# Reshaping an antibody interface with an SMI1-KNR4 protein

The target is an SMI1-KNR4 cell-wall protein from Burkholderiales: MYDDLLPLKTPEKLLGNLKPVDAADLRRKHADLPDDYVSFLSRIGAGTIGRSQYSLYTGLVEPGFVYGDVPPQLAGVLLFGDDFQGFNAGFRTKTWEVVEIDPLDRRVHVAAPSFEAFIRNTIKNLL

The starting binder is an antibody Fv: VH: DVQLVESGGGLVQPGGSRKLSCAASGFSISPFSMHWVRQAPEMGLEWVAYISYDGSKKYYGDTVKGRFTISRDNPKNTLFLQMTSLRSEDTAMYYCARNISLFDNGNLPMAYWGQGTSVTVSS VL: NIMLTQSPSSLAVSAGERVTMSCKSTQSLYDSEYNNTALAWYQQKPGQSPKLLIKWASTRRSGVPDRFTGSGSGTDFTLTINSVQPEDLAVYYCHQMYLGWTFGGGTKLEIK

The predicted pose of the binder on its target:
Amino acid sequence: MYDDLLPLKTPEKLLGNLKPVDAADLRRKHADLPDDYVSFLSRIGAGTIGRSQYSLYTGLVEPGFVYGDVPPQLAGVLLFGDDFQGFNAGFRTKTWEVVEIDPLDRRVHVAAPSFEAFIRNTIKNLL
Amino acid sequence: DVQLVESGGGLVQPGGSRKLSCAASGFSISPFSMHWVRQAPEMGLEWVAYISYDGSKKYYGDTVKGRFTISRDNPKNTLFLQMTSLRSEDTAMYYCARNISLFDNGNLPMAYWGQGTSVTVSS
Amino acid sequence: NIMLTQSPSSLAVSAGERVTMSCKSTQSLYDSEYNNTALAWYQQKPGQSPKLLIKWASTRRSGVPDRFTGSGSGTDFTLTINSVQPEDLAVYYCHQMYLGWTFGGGTKLEIK
């Protein structure tokens, strides 16, 4: 999975600063993580994509850790990254679809049906 | 609504002490590295202090090193600047500021600023 | 120990004109760890706190009008305002976050 992205991991390339995360550590914290998310973090890595164009965290972050008081629309959401503009992306843990969160009103939008779809589109738009 | 509100400024005598507070609302400071920046009257911006999101690293500008201490109380959502041995050149508007993104992923600019609190050091 | 020099210290232009201002660093601001340039531009309007305009030399913050353009690399950086508006009256600061944190002295923009 993601072998076609490996040419982008060379130094100075879009994914060159990403550092792999241990898959067992990720699954220990959240046993039901999507395989496409775990595979990306373990094979490609986490960190900064491109010239500070996207931030992938080394695991999932609770919304309350970022937003403080968590409104009902963020129940069951866990965050995996942001665009350095204040827009977090994360999973709805009931479906594991990808959502984005508007920083102004915390409105939640479905951004992709899966992490793989989300991250491939993000990479495509940055090339 | 992301807000930072500084307080604790005012008039103080040279050699005195003062503790500034920065109360955050609309977000949790916990994952964000934060700064103090000051601006003397009719002057430019001067960076004062930095504290990492987890509190493990603290850095100070050369003009305040040894006299000022930055700290954070994440449960109270508050950043502090303890100032001691105050001098007339410390007279300034003091701003707190938050980095644009979580953790220290990159060379992060300060994206959210408070309105400032004024400190005047005068006899 | 990085110093930033801004020029000019002030300028006045008519609305609709193009403005260019300079920021020069005593050493390169390129960071190979993050593959970016650790320079930002801030706008401070009279009586207000600073606002982030440009991050990493050339990337506009979300919501910043596209008339603001950051450019440059290494040690030489430029902020350009392509068609100045009356609300652009401010002091503009460059800021480095590569080794420590430093602001330039500012460029004051006045609108005739």

Binder residues carry H: for the heavy chain or L: for the light chain, and target residues have no prefix. Numbering is sequential along each chain. All structures and outcomes here are computed predictions, and experiments might show otherwise.

The site includes a helix bearing F65 and V66, which meets CDR-H1, and a loop bearing F84 and Q85, which meets CDR-L2. CDR-H3 touches both, along with S55, Y57 and D82, while CDR-L1 reaches N17, R51 and S52. Each mutant is made from, and compared with, the current lead, initially the starting binder.

## 1. L:S62L

L:S62, in CDR-L2, rests against Q85 and makes a backbone hydrogen bond to it. For L:S62L, predicted binding to the target is higher. Leucine keeps both contacts and also reaches F87, so the gain probably comes from setting a larger nonpolar side chain against that ring. This mutant becomes the current lead.

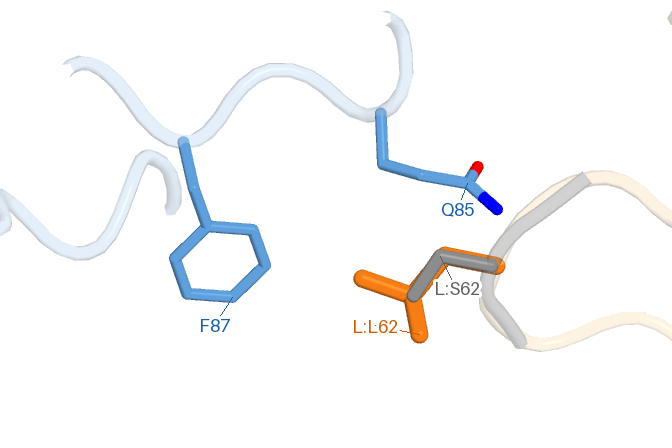
L:S62L beside Q85 and F87, with the old side chain gray, the new one orange and target residues blue. Dashes in these pictures mark polar contacts in a single prediction; only those that persist from model to model count as bonds in the text.

## 2. H:S30M

H:S30, in CDR-H1, lies against F65. The modelled interaction of the H:S30M mutant loses much strength against the current lead. Methionine sits by F84 and Q85 instead, while H:P31 loses V66 and H:F103 loses V61. The long side chain may fit poorly beside the helix, shifting the binder.

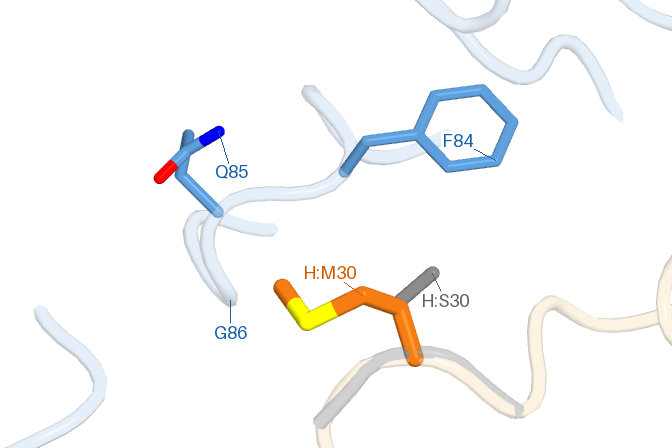
H:S30M near F84, Q85 and G86, with the old binder laid onto the new pose.

## 3. H:I100M/L:N36M

H:I100, in CDR-H3, contacts F84, and L:N36, in CDR-L1, hydrogen-bonds to S52. Predicted binding after H:I100M/L:N36M is far worse than that of the current lead. The mutant cannot be placed reliably on the target. Losing either isoleucine's branched shape or asparagine's polar amide could be responsible.

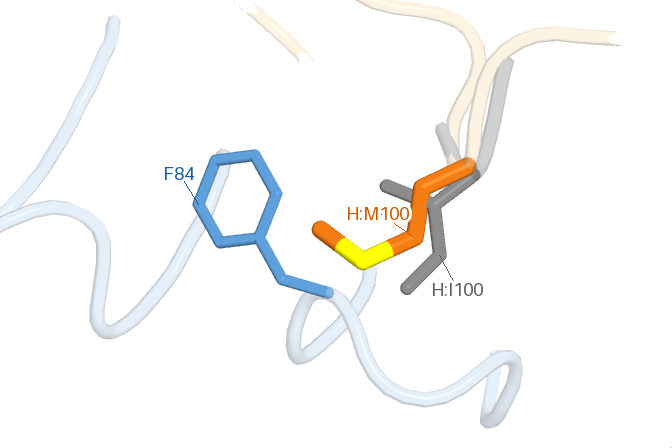
H:I100M beside F84, with the mutant laid onto the earlier design's pose.

## 4. H:L102V/H:F103Y

In CDR-H3, H:L102 touches Y57 and V66, while H:F103 touches Y57, V61 and F65. For the H:L102V/H:F103Y mutant, computed affinity declines steeply, and no dependable binding arrangement emerges. Valine shortens one side chain and tyrosine adds a hydroxyl to the other, and either might spoil the fit to this largely hydrophobic patch.

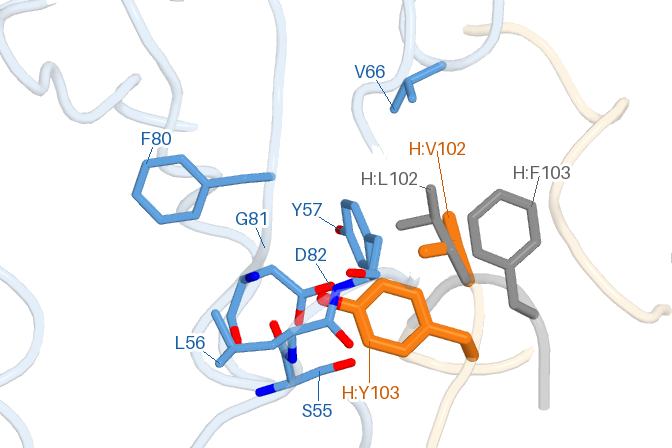
H:L102V/H:F103Y laid onto the earlier design's pose, near S55, Y57, V66 and D82.

## 5. H:F27V/H:S30V

In CDR-H1, H:F27 only grazes V66, Y67, G68 and R106, and H:S30 meets F65. H:F27V/H:S30V is predicted to bind far more loosely than the current lead. Its position on the target is uncertain. The phenylalanine may support the loop's shape, or a branched residue at H:30 may crowd the helix.

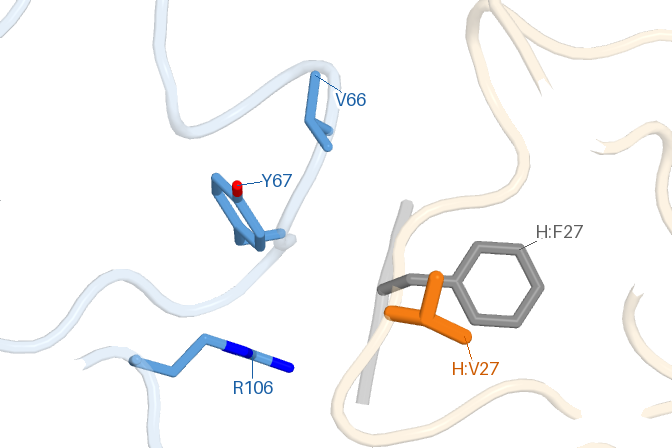
H:F27V with V66, Y67 and R106.

## 6. L:N36V/L:K55Y

L:N36 hydrogen-bonds to S52, and the framework residue L:K55 to Q85 and the F84 backbone. Against the target, the L:N36V/L:K55Y form is expected to perform far worse than the current lead. The complex is too uncertain to assign contacts. Valine's side chain cannot replace the bond to S52, although tyrosine may also contribute to the loss.

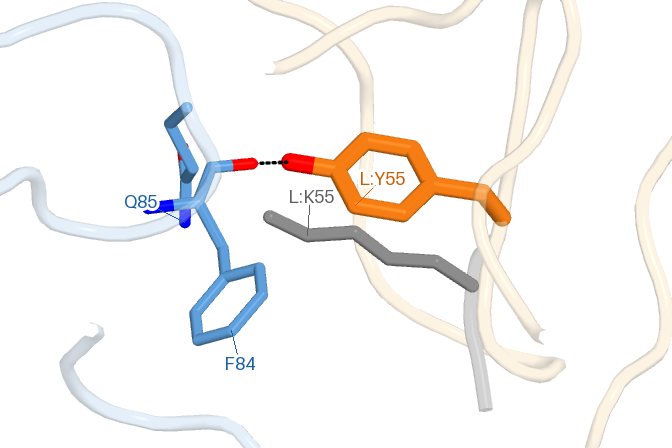
L:K55Y with F84 and Q85.

## 7. L:N36Q

This substitution keeps the amide of L:N36, the partner of S52, but lengthens the side chain by one methylene. For L:N36Q, predicted binding is much lower, and the binder finds no well-defined placement. Since the functional group is unchanged, its exact reach seems to matter.

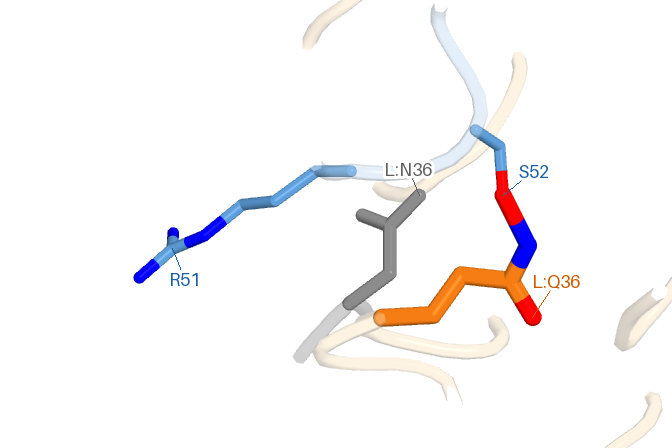
L:N36Q with R51 and S52.

## 8. L:K55Y/L:L62S

L:K55 bonds to Q85 and the F84 backbone, while L:L62 contacts Q85 and F87. Modelled binding after L:K55Y/L:L62S is far worse than that of the current lead. Tyrosine preserves lysine's hydrogen bonds, but serine gives up F87. Undoing the first substitution probably explains part of the decline, and the contacts do not reveal any further cost from tyrosine.

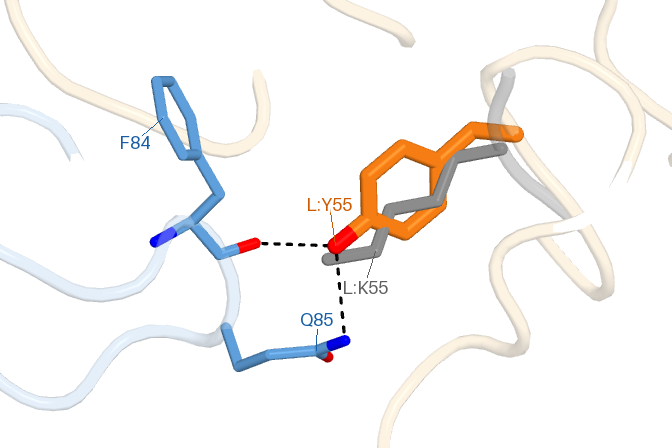
L:K55Y beside F84 and Q85.

## 9. H:N105W

H:N105, in CDR-H3, hydrogen-bonds to S55. The predicted interaction of the H:N105W mutant roughly keeps the strength of the current lead. Tryptophan loses the bond but spreads over G47, L56, Y57 and T58, so new packing plausibly offsets the lost polar contact. The substitution is not carried forward.

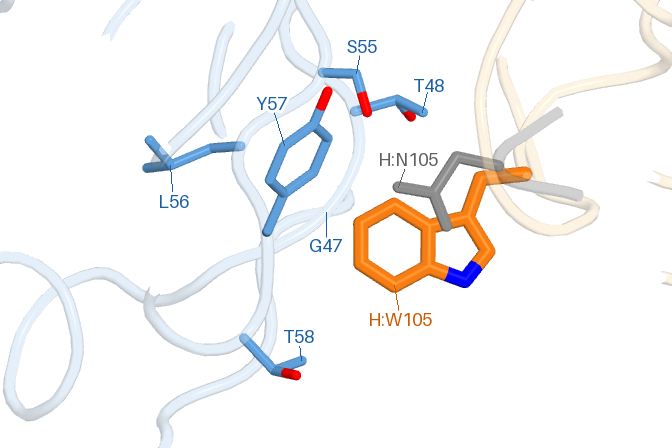
H:N105W among G47, T48, S55, L56, Y57 and T58.

## 10. H:G26F/H:N105D

H:G26, in CDR-H1, makes a backbone hydrogen bond to R106, and H:N105 bonds to S55. For the H:G26F/H:N105D mutant, predicted affinity declines sharply, with no trustworthy bound geometry. The loop may need glycine's backbone freedom, or aspartate's charge may be costly to bury.

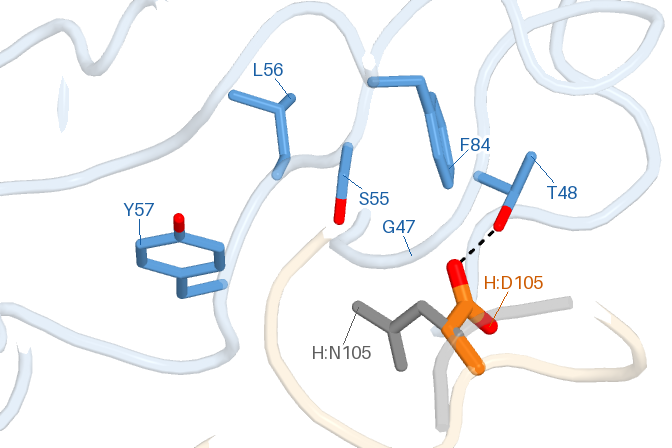
H:N105D near T48, S55, Y57 and F84.

## 11. L:N36K

A long, positively charged lysine replaces L:N36, the neutral partner of S52. L:N36K is expected to bind much more loosely than the current lead. The binder sits differently, and lysine has no lasting contact with the target. Excess length is a plausible cause, perhaps compounded by repulsion from nearby R51.

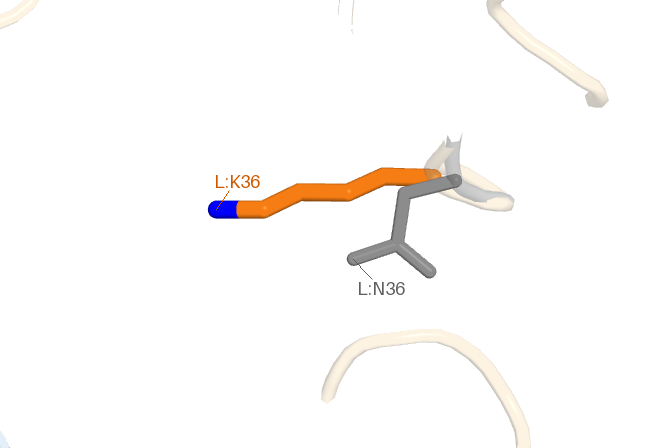
L:N36K with the old binder laid onto the new pose and no target residue close enough to draw.

## 12. L:R60K/L:L62G

In CDR-L2, L:R60 brushes Q85, while L:L62 lies against Q85 and F87. The L:R60K/L:L62G form is predicted to perform far worse than the current lead. Lysine's contact is similarly faint. Glycine retains the backbone bond to Q85 but loses the packing against both residues, and a new backbone bond from H:N105 to T48 does not compensate. The missing leucine is the likelier cause, though it is not tested alone here.

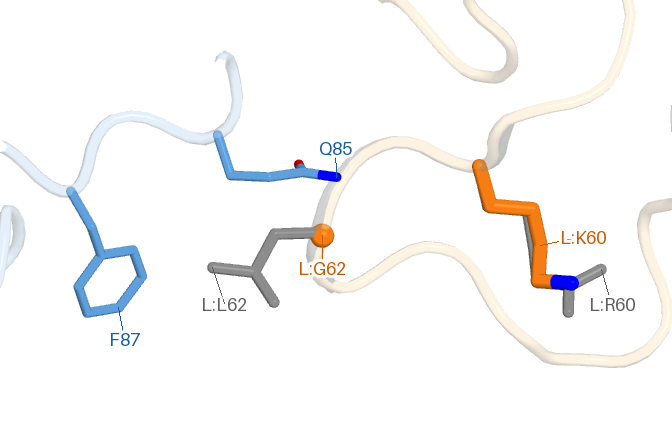
L:R60K/L:L62G with Q85 and F87.

## 13. H:L108M/L:K55Q

H:L108, in CDR-H3, rests on F84, and L:K55 bonds to Q85 and the F84 backbone. For H:L108M/L:K55Q, predicted binding is much higher. Methionine still meets F84, and glutamine keeps the bond to its backbone while losing the one to Q85. L:R61 now also bonds to the F84 backbone and lies against Q85.

Removing lysine's charge may let this arginine approach, or flexible methionine may seat F84 better. Neither substitution can be credited alone, and both join L:S62L in the current lead.

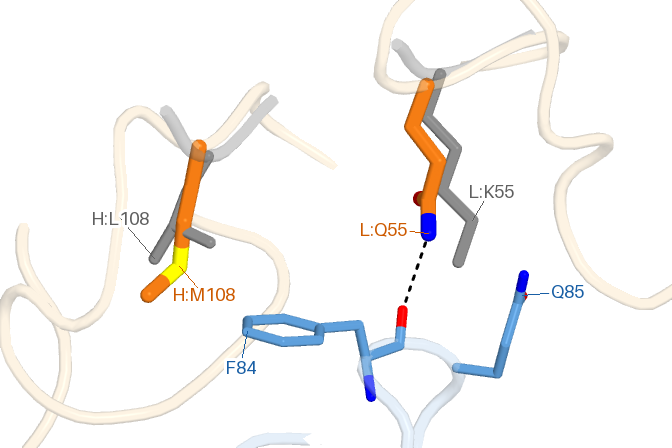
H:L108M/L:K55Q with F84 and Q85.

## 14. H:S28P/H:S30Q

In CDR-H1, H:S28 and the target's V66 share a hydrogen bond between their backbones, and H:S30 touches F65. The computed interaction of the H:S28P/H:S30Q mutant loses strength against the current lead. Proline contacts V66, Y67 and G68, and glutamine retains F65, but the backbone bond disappears and both H:P31 and H:F32 lose V66. Proline lacks an amide hydrogen and restricts the backbone, which could unseat the loop, though glutamine's bulk may contribute.

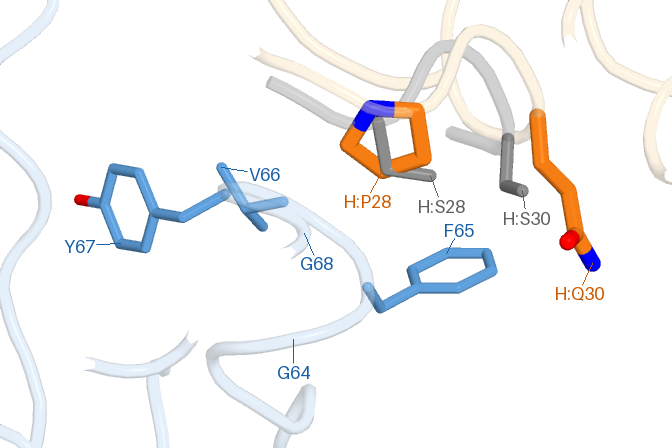
H:S28P/H:S30Q along G64, F65, V66, Y67 and G68.

## 15. L:N36H

In the current lead, L:N36 both hydrogen-bonds to S52 and nestles against it. Predicted binding after L:N36H is far worse. Histidine keeps these contacts and adds R51, but H:N105 loses its bond to S55. The larger ring may disturb the neighboring interface, although the contacts alone do not explain so large a drop.

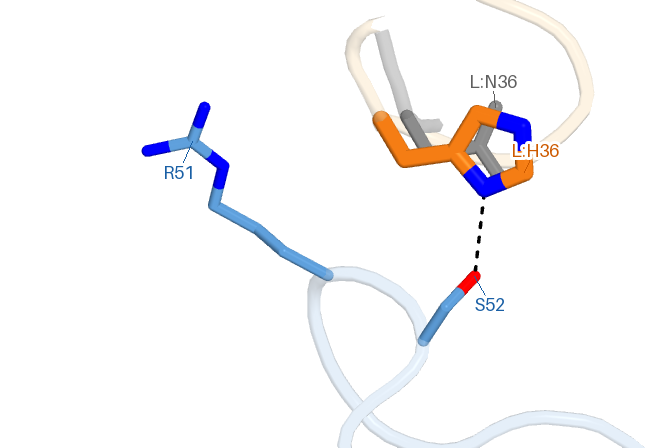
L:N36H with R51 and S52.

## The resulting design

The best design is mutant 13, which carries H:L108M/L:K55Q/L:S62L and is predicted to bind far better than the starting Fv, with a confidently modelled interface.

Its sequence is: VH: DVQLVESGGGLVQPGGSRKLSCAASGFSISPFSMHWVRQAPEMGLEWVAYISYDGSKKYYGDTVKGRFTISRDNPKNTLFLQMTSLRSEDTAMYYCARNISLFDNGNMPMAYWGQGTSVTVSS VL: NIMLTQSPSSLAVSAGERVTMSCKSTQSLYDSEYNNTALAWYQQKPGQSPKLLIQWASTRRLGVPDRFTGSGSGTDFTLTINSVQPEDLAVYYCHQMYLGWTFGGGTKLEIK

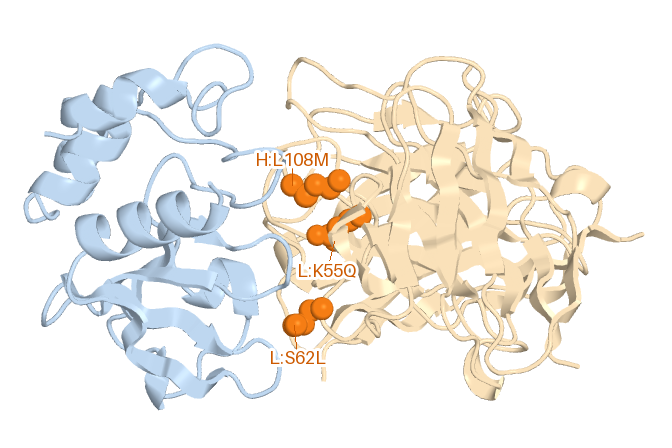
The final complex, with the target pale blue, the binder pale orange and side chains that differ from the start as orange spheres.

Around F84, Q85 and F87, the predictions favor nonpolar packing combined with hydrogen bonds to the target's backbone. Leucine at L:62 reaches F87, which serine and glycine do not. Methionine at H:108 paired with glutamine at L:55 is accompanied by new contacts from L:R61.

Elsewhere they favor keeping the starting residues: hydrophobic H:I100 against F84, H:L102 and H:F103 against Y57 and the helix, a small serine at H:30, and a backbone able to hydrogen-bond at H:28. Of these, only H:30 is varied alone. L:36 prefers asparagine's compact amide beside S52, whereas H:105 accepts asparagine or tryptophan about equally. The changes to avoid, on these predictions, are larger side chains at L:36 or H:30, smaller ones at L:62, and substitutions that loosen CDR-H1 from V66.